# Side-chain swaps in a minibinder for a Streptomyces rhamnosidase-type domain

Target sequence: MRPGDAGYRPFTVRPDARTGVDWARTSIRTLRGRASVDWARSGDSLRLAVEVPVGAEAEVHVPAARRRDTTAPHWAEYVRSEPGHVVYRVPHGRWEFAAKAESG

Starting binder sequence: QRRRPRRREFRITVSLEFGRKGGPKPSLEMDFPIPIPEGADEEEEEEIVEEVIRRFIRRLRRSPPFRRYLKSIAFLQVLNLLELLIREAIRQHQ

The predicted pose of the binder on its target:
């Protein structure tokens, strides 16, 4: 990485519920802030909670086929849809997303 | 008597927990004291990030419940979060 180009790099949150676990919680804490990603699967739905520290942004890759299959916070900016994921951008804060598997 | 400048450091606490419905709930928590040299440039920043990540991976490999999850999203998420917070801490302590 070379100097001077941009402030923060957004971090990527991309849960993969195919790992044989039903939920995972990860967090990193410093004196300057906390970042965390918590997800939980229930039936054909997924909840994803993201905590983004002050001074950072995050790209959240919500596993879903279409934007309409997701529930995003009001402040989340829709960025794009990809095969299998819908991408949002969020500022610092605590954010919750939900997704449903497409049933047909 | 003049106090010598102390080497500045910050601490990162990494917590990882996962589970299955009805199954065991392994958890891991690690603390990393990270020294911040005065005036670290980007190359020194990268070396610090790599060293912390190396220590974290070594710890996971020695922990059987977590070793099989090295390919999982929780592992990738922790690496991304570690890099973000380490770089931010270095910038704010310069």
């Amino acid at each position: 990485m070379r100097p001077g180009d941009a402030g923060y790099r957004p971090f990527t949150v991309r849960p993969d519920a195919r790992t044989g676990v039903d939920w995972a919680r990860t967090s990193i804490r410093t004196l300057r802030g906390r970042a965390s990603v918590d997800w939980a699967r229930s039936g054909d739905s997924l909840r994803l909670a993201v905590e983004v520290p002050v001074g950072a942004e995050a790209e959240v890759h919500v596993p879903a086929a279409r934007r309409r299959d997701t529930t995003a916070p009001h402040w989340a900016e829709y960025v794009r849809s990809e095969p299998g994921h819908v991408v949002y951008r969020v500022p610092h804060g605590r954010w919750e997303f939900a997704a449903k598997a497409e049933s047909g | 008597q003049r106090r010598r400048p102390r080497r500045r450091e910050f601490r990162i606490t990494v917590s990882l927990e996962f589970g299955r419905k009805g199954g065991p709930k392994p958890s891991l928590e690690m603390d990393f004291p990270i020294p911040i040299p005065e005036g670290a440039d980007e190359e020194e920043e990268e070396e610090i990030v790599e060293e912390v990540i190396r220590r974290f991976i070594r710890r996971l490999r020695r922990s059987p419940p977590f070793r099989r999850y090295l390919k999982s999203i929780a592992f990738l998420q922790v690496l991304n979060l570690l890099e973000l917070l380490i770089r931010e801490a270095i910038r704010q302590h310069q």

The target is an alpha-L-rhamnosidase C-terminal domain-containing protein from Streptomyces, and the binder is a 94-residue minibinder. All structures and effects here come from comparing computer predictions, and none is measured.

The site centres on a target strand running from D22 to T30. The binder's first strand pairs with it through backbone hydrogen bonds, and the loop that follows reaches target G20, D22 and W23. The binder's third helix lies against target F11, T26, I28 and A35.

Each step is compared with the parent sequence, the best design up to that point. Residues belong to the binder unless marked as the target's.

## Step 1: N80F

N80, in the third helix, has no steady contact with the target. If it becomes phenylalanine, does predicted binding suffer?

No, it holds about steady, and the swap is not kept. The ring only grazes target F11 and T12, while H93 leaves target R32. The added bulk probably buries too little surface to matter.

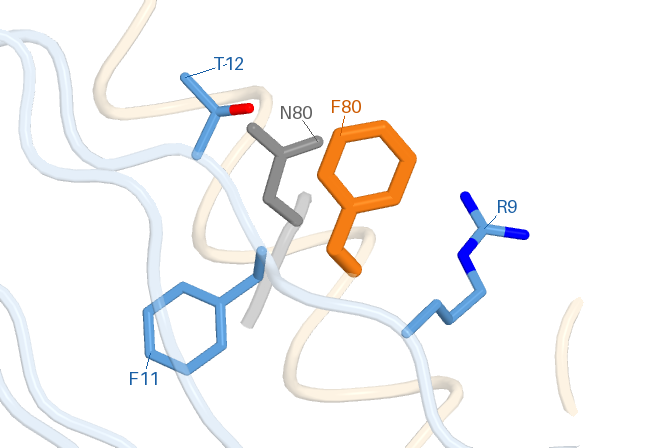
N80F near target R9, F11 and T12, with the old side chain gray, the new one orange and target residues blue. In every panel, a dashed line is a polar contact in that particular model; the text goes by what most predictions agree on, which may be fewer bonds.

## Step 2: R20L

R20, in the loop after the first strand, rests on target G20 and hydrogen-bonds to its backbone. Does leucine weaken or strengthen the modelled grip?

It strengthens it, and R20L enters the parent sequence. L20 settles against target V21, as does S72. Covering that nonpolar valine seems to be worth more than arginine's hydrogen bond.

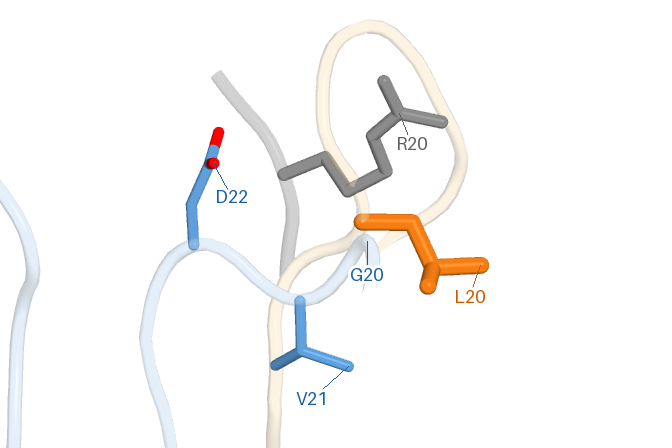
R20L beside target G20, V21 and D22.

## Step 3: V14I and Q77V

V14, in the strand, leans on target I28. Q77, in the helix, touches target T12 and V13 and hydrogen-bonds to the T12 backbone. Is the double variant expected to bind less or more avidly than the parent sequence?

Less avidly, so both swaps are dropped. I14 merely brushes target S27 and I28, V77 meets target V13 and V37, and K21 stops resting on target D22. Valine cannot make glutamine's hydrogen bond, but either swap could be responsible.

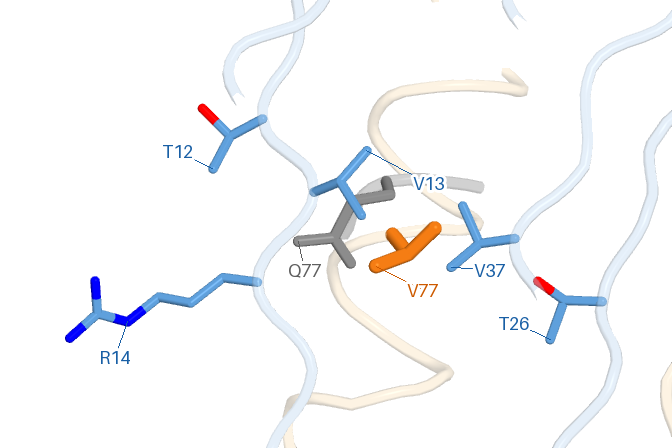
Q77V with target T12, V13, R14, T26 and V37.

## Step 4: R11K and S72V

R11, in the strand, skims target R29, T30 and L31. S72, in a loop, touches target V21 and bonds through its backbone to target W39. With lysine and valine in their places, does computed binding suffer?

Yes, and neither stays. K11 is still marginal, while V72 loses both of serine's contacts and only grazes target D16 and T19. A branched side chain may fit this loop poorly, though it is not tested alone.

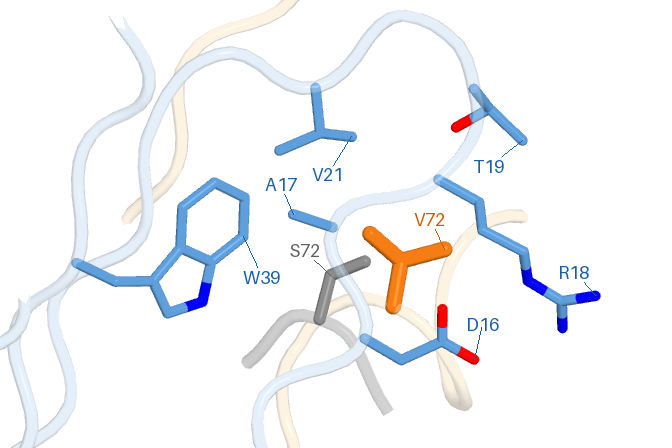
S72V amid target D16, A17, R18, T19, V21 and W39.

## Step 5: T13D and K25S

T13 pairs backbones with target R29 and also rests against it. K25, in the loop, lies on target W23. Do aspartate and serine weaken or strengthen the predicted grip?

They weaken it greatly and are discarded. Yet D13 keeps the pairing and adds a salt bridge to target R29, and S25 still touches target W23, although K21 slips off target D22. Aspartate generally suits strands less well than threonine, and serine offers a tryptophan ring less surface than lysine, so either may contribute.

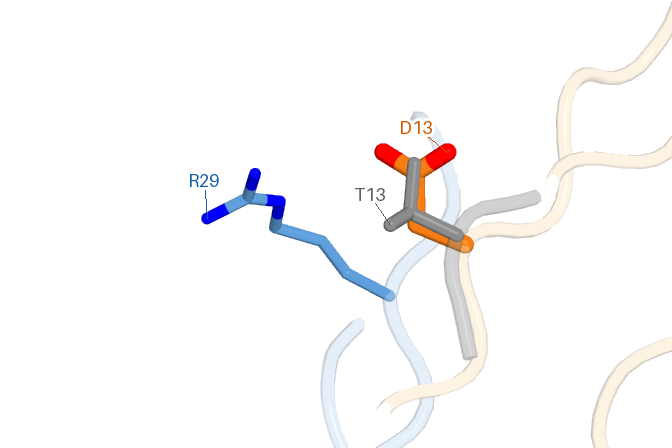
T13D next to target R29.

## Step 6: Q77V and E88L

Q77 still bonds to the backbone of target T12, while E88, further along the helix, has no steady partner. Is a variant with valine and leucine here predicted to bind less or more avidly?

Less avidly, and the parent sequence stands. The binder shifts: V77 meets target V37 and L48, L81 reaches target V37, and L88 skims target G55 and A56. Meanwhile K21 leaves target D22 and S72 leaves target V21. The new nonpolar contacts apparently do not repay those lost.

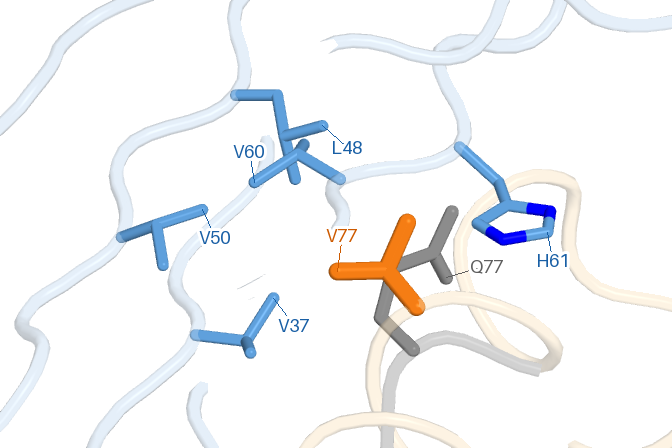
Q77V, with the old binder laid onto the new pose, and target V37, L48, V50, V60 and H61.

## Step 7: E17R and L84I

E17 lies on target W23 and holds target R25 by both backbone pairing and a salt bridge. L84, in the helix, touches target A56. If they become arginine and isoleucine, does modelled binding suffer?

Yes, so both are set aside. R17 keeps the pairing and the tryptophan contact but loses the salt bridge. I84 moves to target F11, and S72 leaves target V21. Placing a positive charge beside the target's arginine is a plausible cost, though I84 may share the blame.

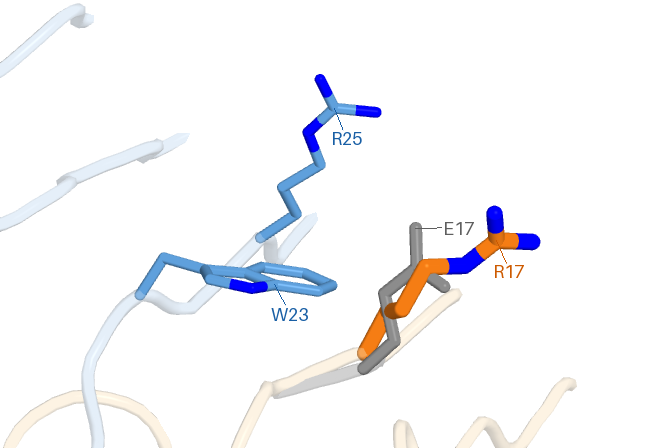
E17R facing target W23 and R25.

## Step 8: F18L and L84P

F18, in the strand, covers target V21 and A24, and L84 still touches target A56. Do leucine at 18 and proline at 84 weaken or strengthen the computed grip?

They strengthen it, and both join the parent sequence. L18 keeps only target A24, and P84 rests on target T12. The binder shifts, bringing L81 against target P15, T26 and V37, while L16 and V78 leave target T26 and S72 leaves target V21. Proline often bends a helix, and a smaller residue at 18 could make room, so the gain may come from reseating the helix. Neither swap can be credited alone.

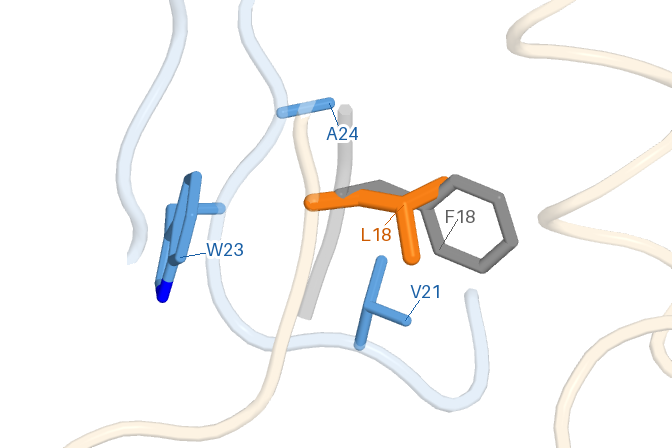
F18L with target V21, W23 and A24.

## Step 9: E17M and E88M

E17 retains its salt bridge to target R25, and E88 now lies against target F11 and A56. With methionine at both positions, is the binder expected to bind less or more avidly?

About equally avidly, so neither is adopted. M17 keeps the backbone pairing and target W23, M88 adds target P53, and V14 leaves target I28. The salt bridge may be dispensable, or its loss may be offset at 88.

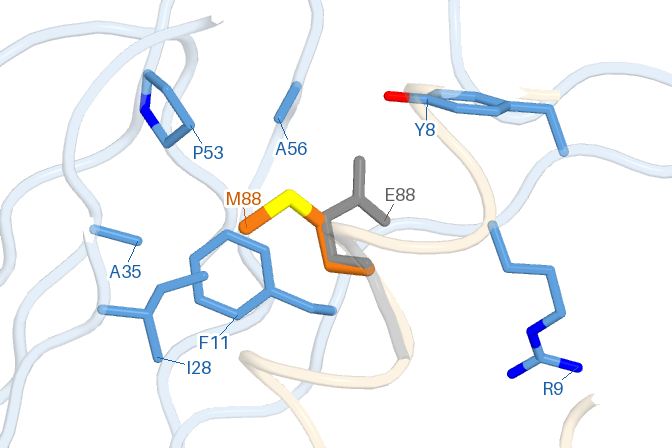
E88M among target Y8, R9, F11, I28, A35, P53 and A56.

## Step 10: L20A and K25L

In the loop, L20 sits on target V21 and K25 on target W23. If they become alanine and leucine, does predicted binding suffer?

Yes, severely, and both are dropped. A20 hardly reaches the target, L25 has no steady contact, and K21 loses both its backbone bond and its packing with target D22. L81 trades target P15 for F11, while P24 finds target W23 and I73 finds target D16. The loop appears to have lost its anchors.

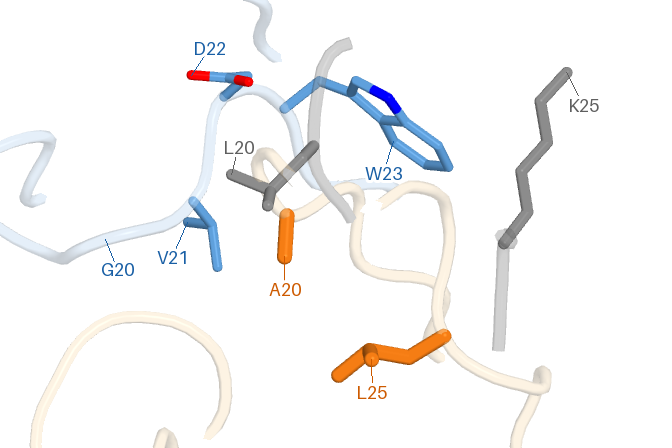
L20A and K25L near target G20, V21, D22 and W23.

## Step 11: L20F and I73F

L20 again starts on target V21, while I73, in the helix, has no steady partner. Does phenylalanine at both positions weaken or strengthen the modelled grip?

It weakens it, and the parent sequence is unchanged. F20 still touches target V21, F73 grazes target R18 and T19, and I86 gains target I28. However, Y69 comes away from target V21 and K21 from target D22. One or both rings may crowd this end of the site.

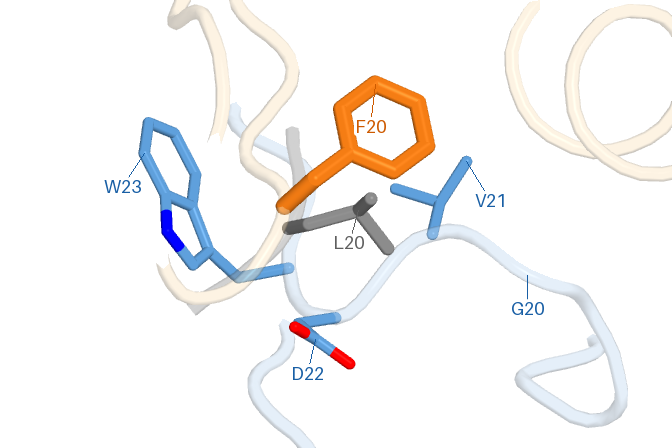
L20F beside target G20, V21, D22 and W23.

## Step 12: I12M and L81Q

I12, in the strand, lies on target I28 and T30. L81, in the helix, touches target P15, T26 and V37. With methionine at 12 and glutamine at 81, is the binder predicted to bind less or more avidly?

More avidly, and both are carried forward. M12 keeps the same partners. Q81 hydrogen-bonds to the backbone of target T12 and R14 while resting on target V13 and V37. L16, L20 and A74 gain target T26, D22 and V21 respectively, whereas V14 leaves target I28 and L85 leaves target A35 and V37. Glutamine's amide can satisfy backbone groups that leucine cannot, a likely benefit, although M12 may also help.

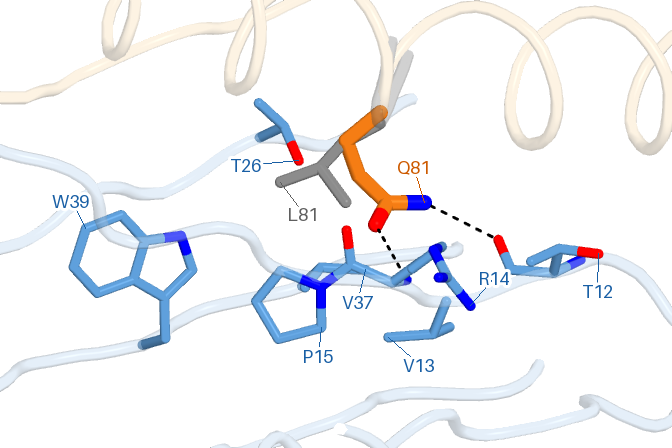
L81Q with target T12, V13, R14, P15, T26, V37 and W39.

## Step 13: S15R

S15 pairs backbones with target S27. If it becomes arginine, does computed binding suffer?

No, it stays about level, and the swap is not kept. R15 preserves the pairing and finds no new partner, while A89 leaves target I28. This position seems to contribute mainly through its backbone.

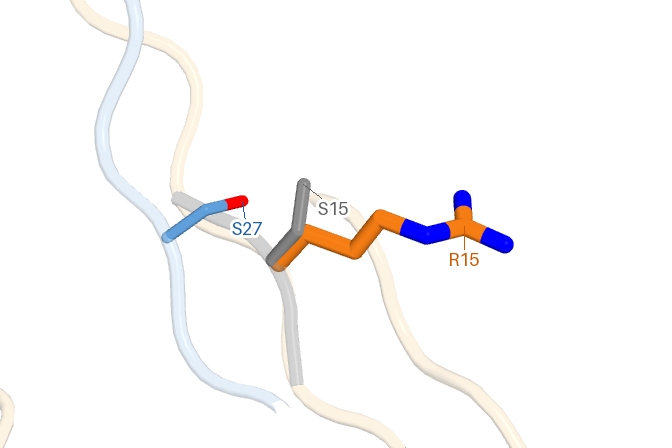
S15R opposite target S27.

## Step 14: I73A

I73 still makes no steady contact with the target. Does trimming it to alanine weaken or strengthen the predicted grip?

Neither: the grip is essentially unchanged, and isoleucine stays. A73 also lacks a partner, and A89 again leaves target I28. The side chain at 73 probably adds little to the interface.

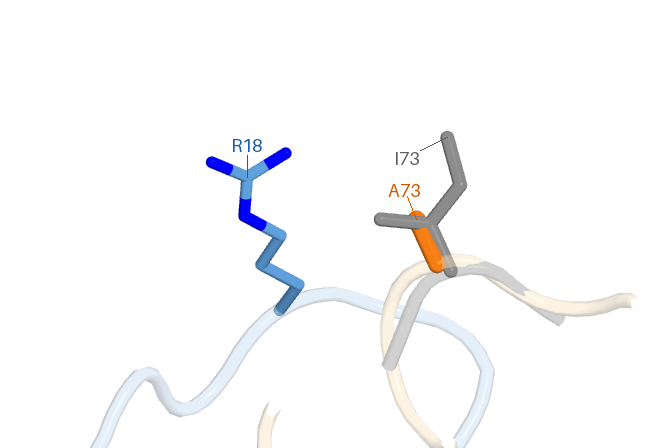
I73A near target R18.

## Step 15: R91V and Q92L

Near the binder's C-terminus, R91 brushes target R9. Q92 bonds through its own backbone to target R32 and also hydrogen-bonds to the backbone of target V54. Is a variant with valine and leucine here expected to bind less or more avidly?

Less avidly, so both are dropped. V91 has no steady contact. L92 keeps the bond to target R32 but trades the one to target V54 for contact with target P53, G55 and A56. Packing also changes around V14, L20, L85 and A89. The lost hydrogen bond may matter, but its effect is not isolated.

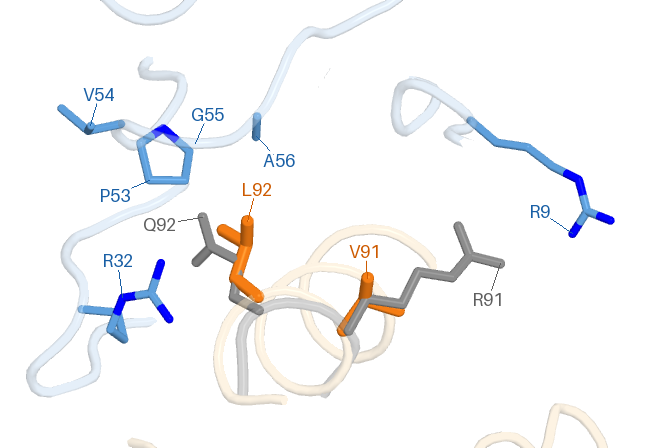
Q92L and R91V with target R9, R32, P53, V54, G55 and A56.

## Step 16: Q77V and L85Q

Q77 now rests on target D16, and L85 spans target F11, T26, S27 and I28. If they become valine and glutamine, does modelled binding suffer?

Yes, and neither is kept. V77 meets target A24. Q85 hydrogen-bonds to target T26 and the backbone of target A35 but gives up target F11 and S27. L16, L20 and A74 lose their recently gained contacts, though V14, I73 and Q81 pick up others. This largely nonpolar patch may prefer leucine, but Q77V has accompanied a predicted loss every time and could be the cause.

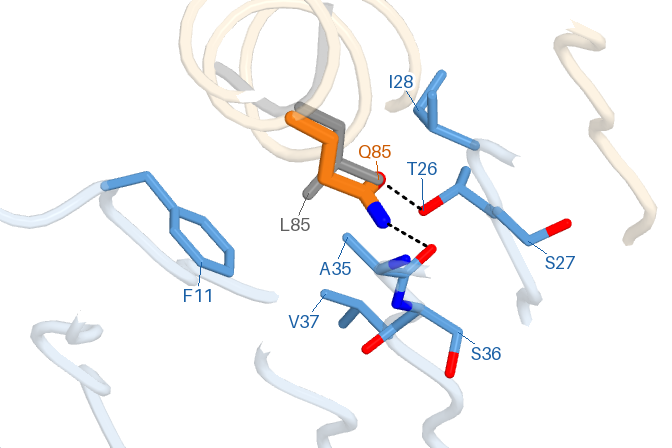
L85Q among target F11, T26, S27, I28, A35, S36 and V37.

## Step 17: E88L and Q92R

E88 lies against target F11 and A56, and Q92 bonds to target R32 and V54. Do leucine and arginine weaken or strengthen the computed grip?

They weaken it and are discarded. L88 touches target F11 and P53. R92 keeps both of glutamine's partners and adds a bond to the backbone of target R32. Further away, Q81 trades its bond to target T12 for bonds to target T26 and V37, L20 leaves target D22, and A74 leaves target V21. The local contacts do not explain the decline, which may arise from these distant changes.

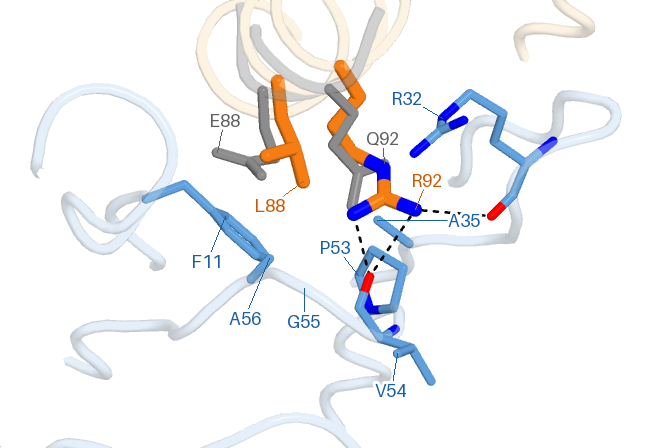
Q92R and E88L with target F11, R32, A35, P53, V54, G55 and A56.

## The resulting design

The best design is the one from step 12, carrying I12M, F18L, R20L, L81Q and L84P. It is predicted to bind far better than the starting binder, with a confidently modelled interface.

Final binder sequence: QRRRPRRREFRMTVSLELGLKGGPKPSLEMDFPIPIPEGADEEEEEEIVEEVIRRFIRRLRRSPPFRRYLKSIAFLQVLNQLEPLIREAIRQHQ

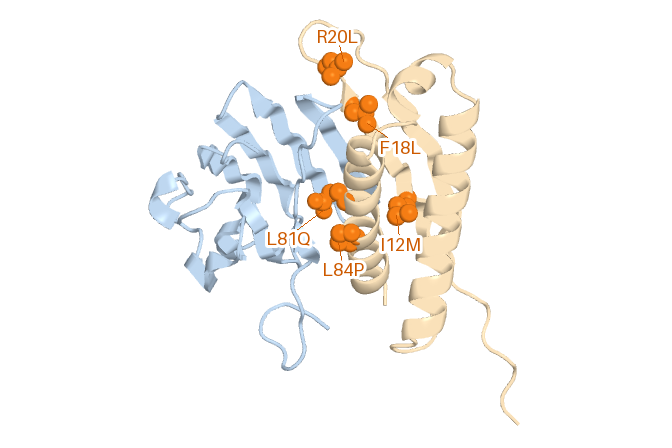
The whole final complex, with the target pale blue, the binder pale orange and the side chains that differ from the start as orange spheres.

## What this target wants from a binder

The predictions favor a strand paired along target D22 to R29 through binder positions 13, 15, 17 and 19. Nonpolar side chains at 12, 16 and 18 cover target I28, T26 and A24. Position 15 tolerates arginine, and 17 appears to accept glutamate or methionine.

In the loop, they favor leucine at 20 against target V21, the only gain traced to a single swap. K21 belongs against target D22, since every variant losing that contact is predicted to bind worse. Both steps with large losses replace K25, which lies on target W23, so lysine is the safer choice there.

Along the helix, they favor a mixture: glutamines at 81 and 92 bonding to the target's backbone, proline at 84 against target T12, and leucine at 85 over target F11 and I28. Changes at 73 or 80 alone make little difference.

The predictions argue against aspartate at 13, arginine at 17, alanine or phenylalanine at 20, valine at 72 or 77, glutamine at 85, leucine at 88, and leucine or arginine at 92. Each is tested only alongside another swap, so these warnings are tentative. Throughout, a new salt bridge or nonpolar contact is no assurance of a predicted gain when the rest of the interface loosens.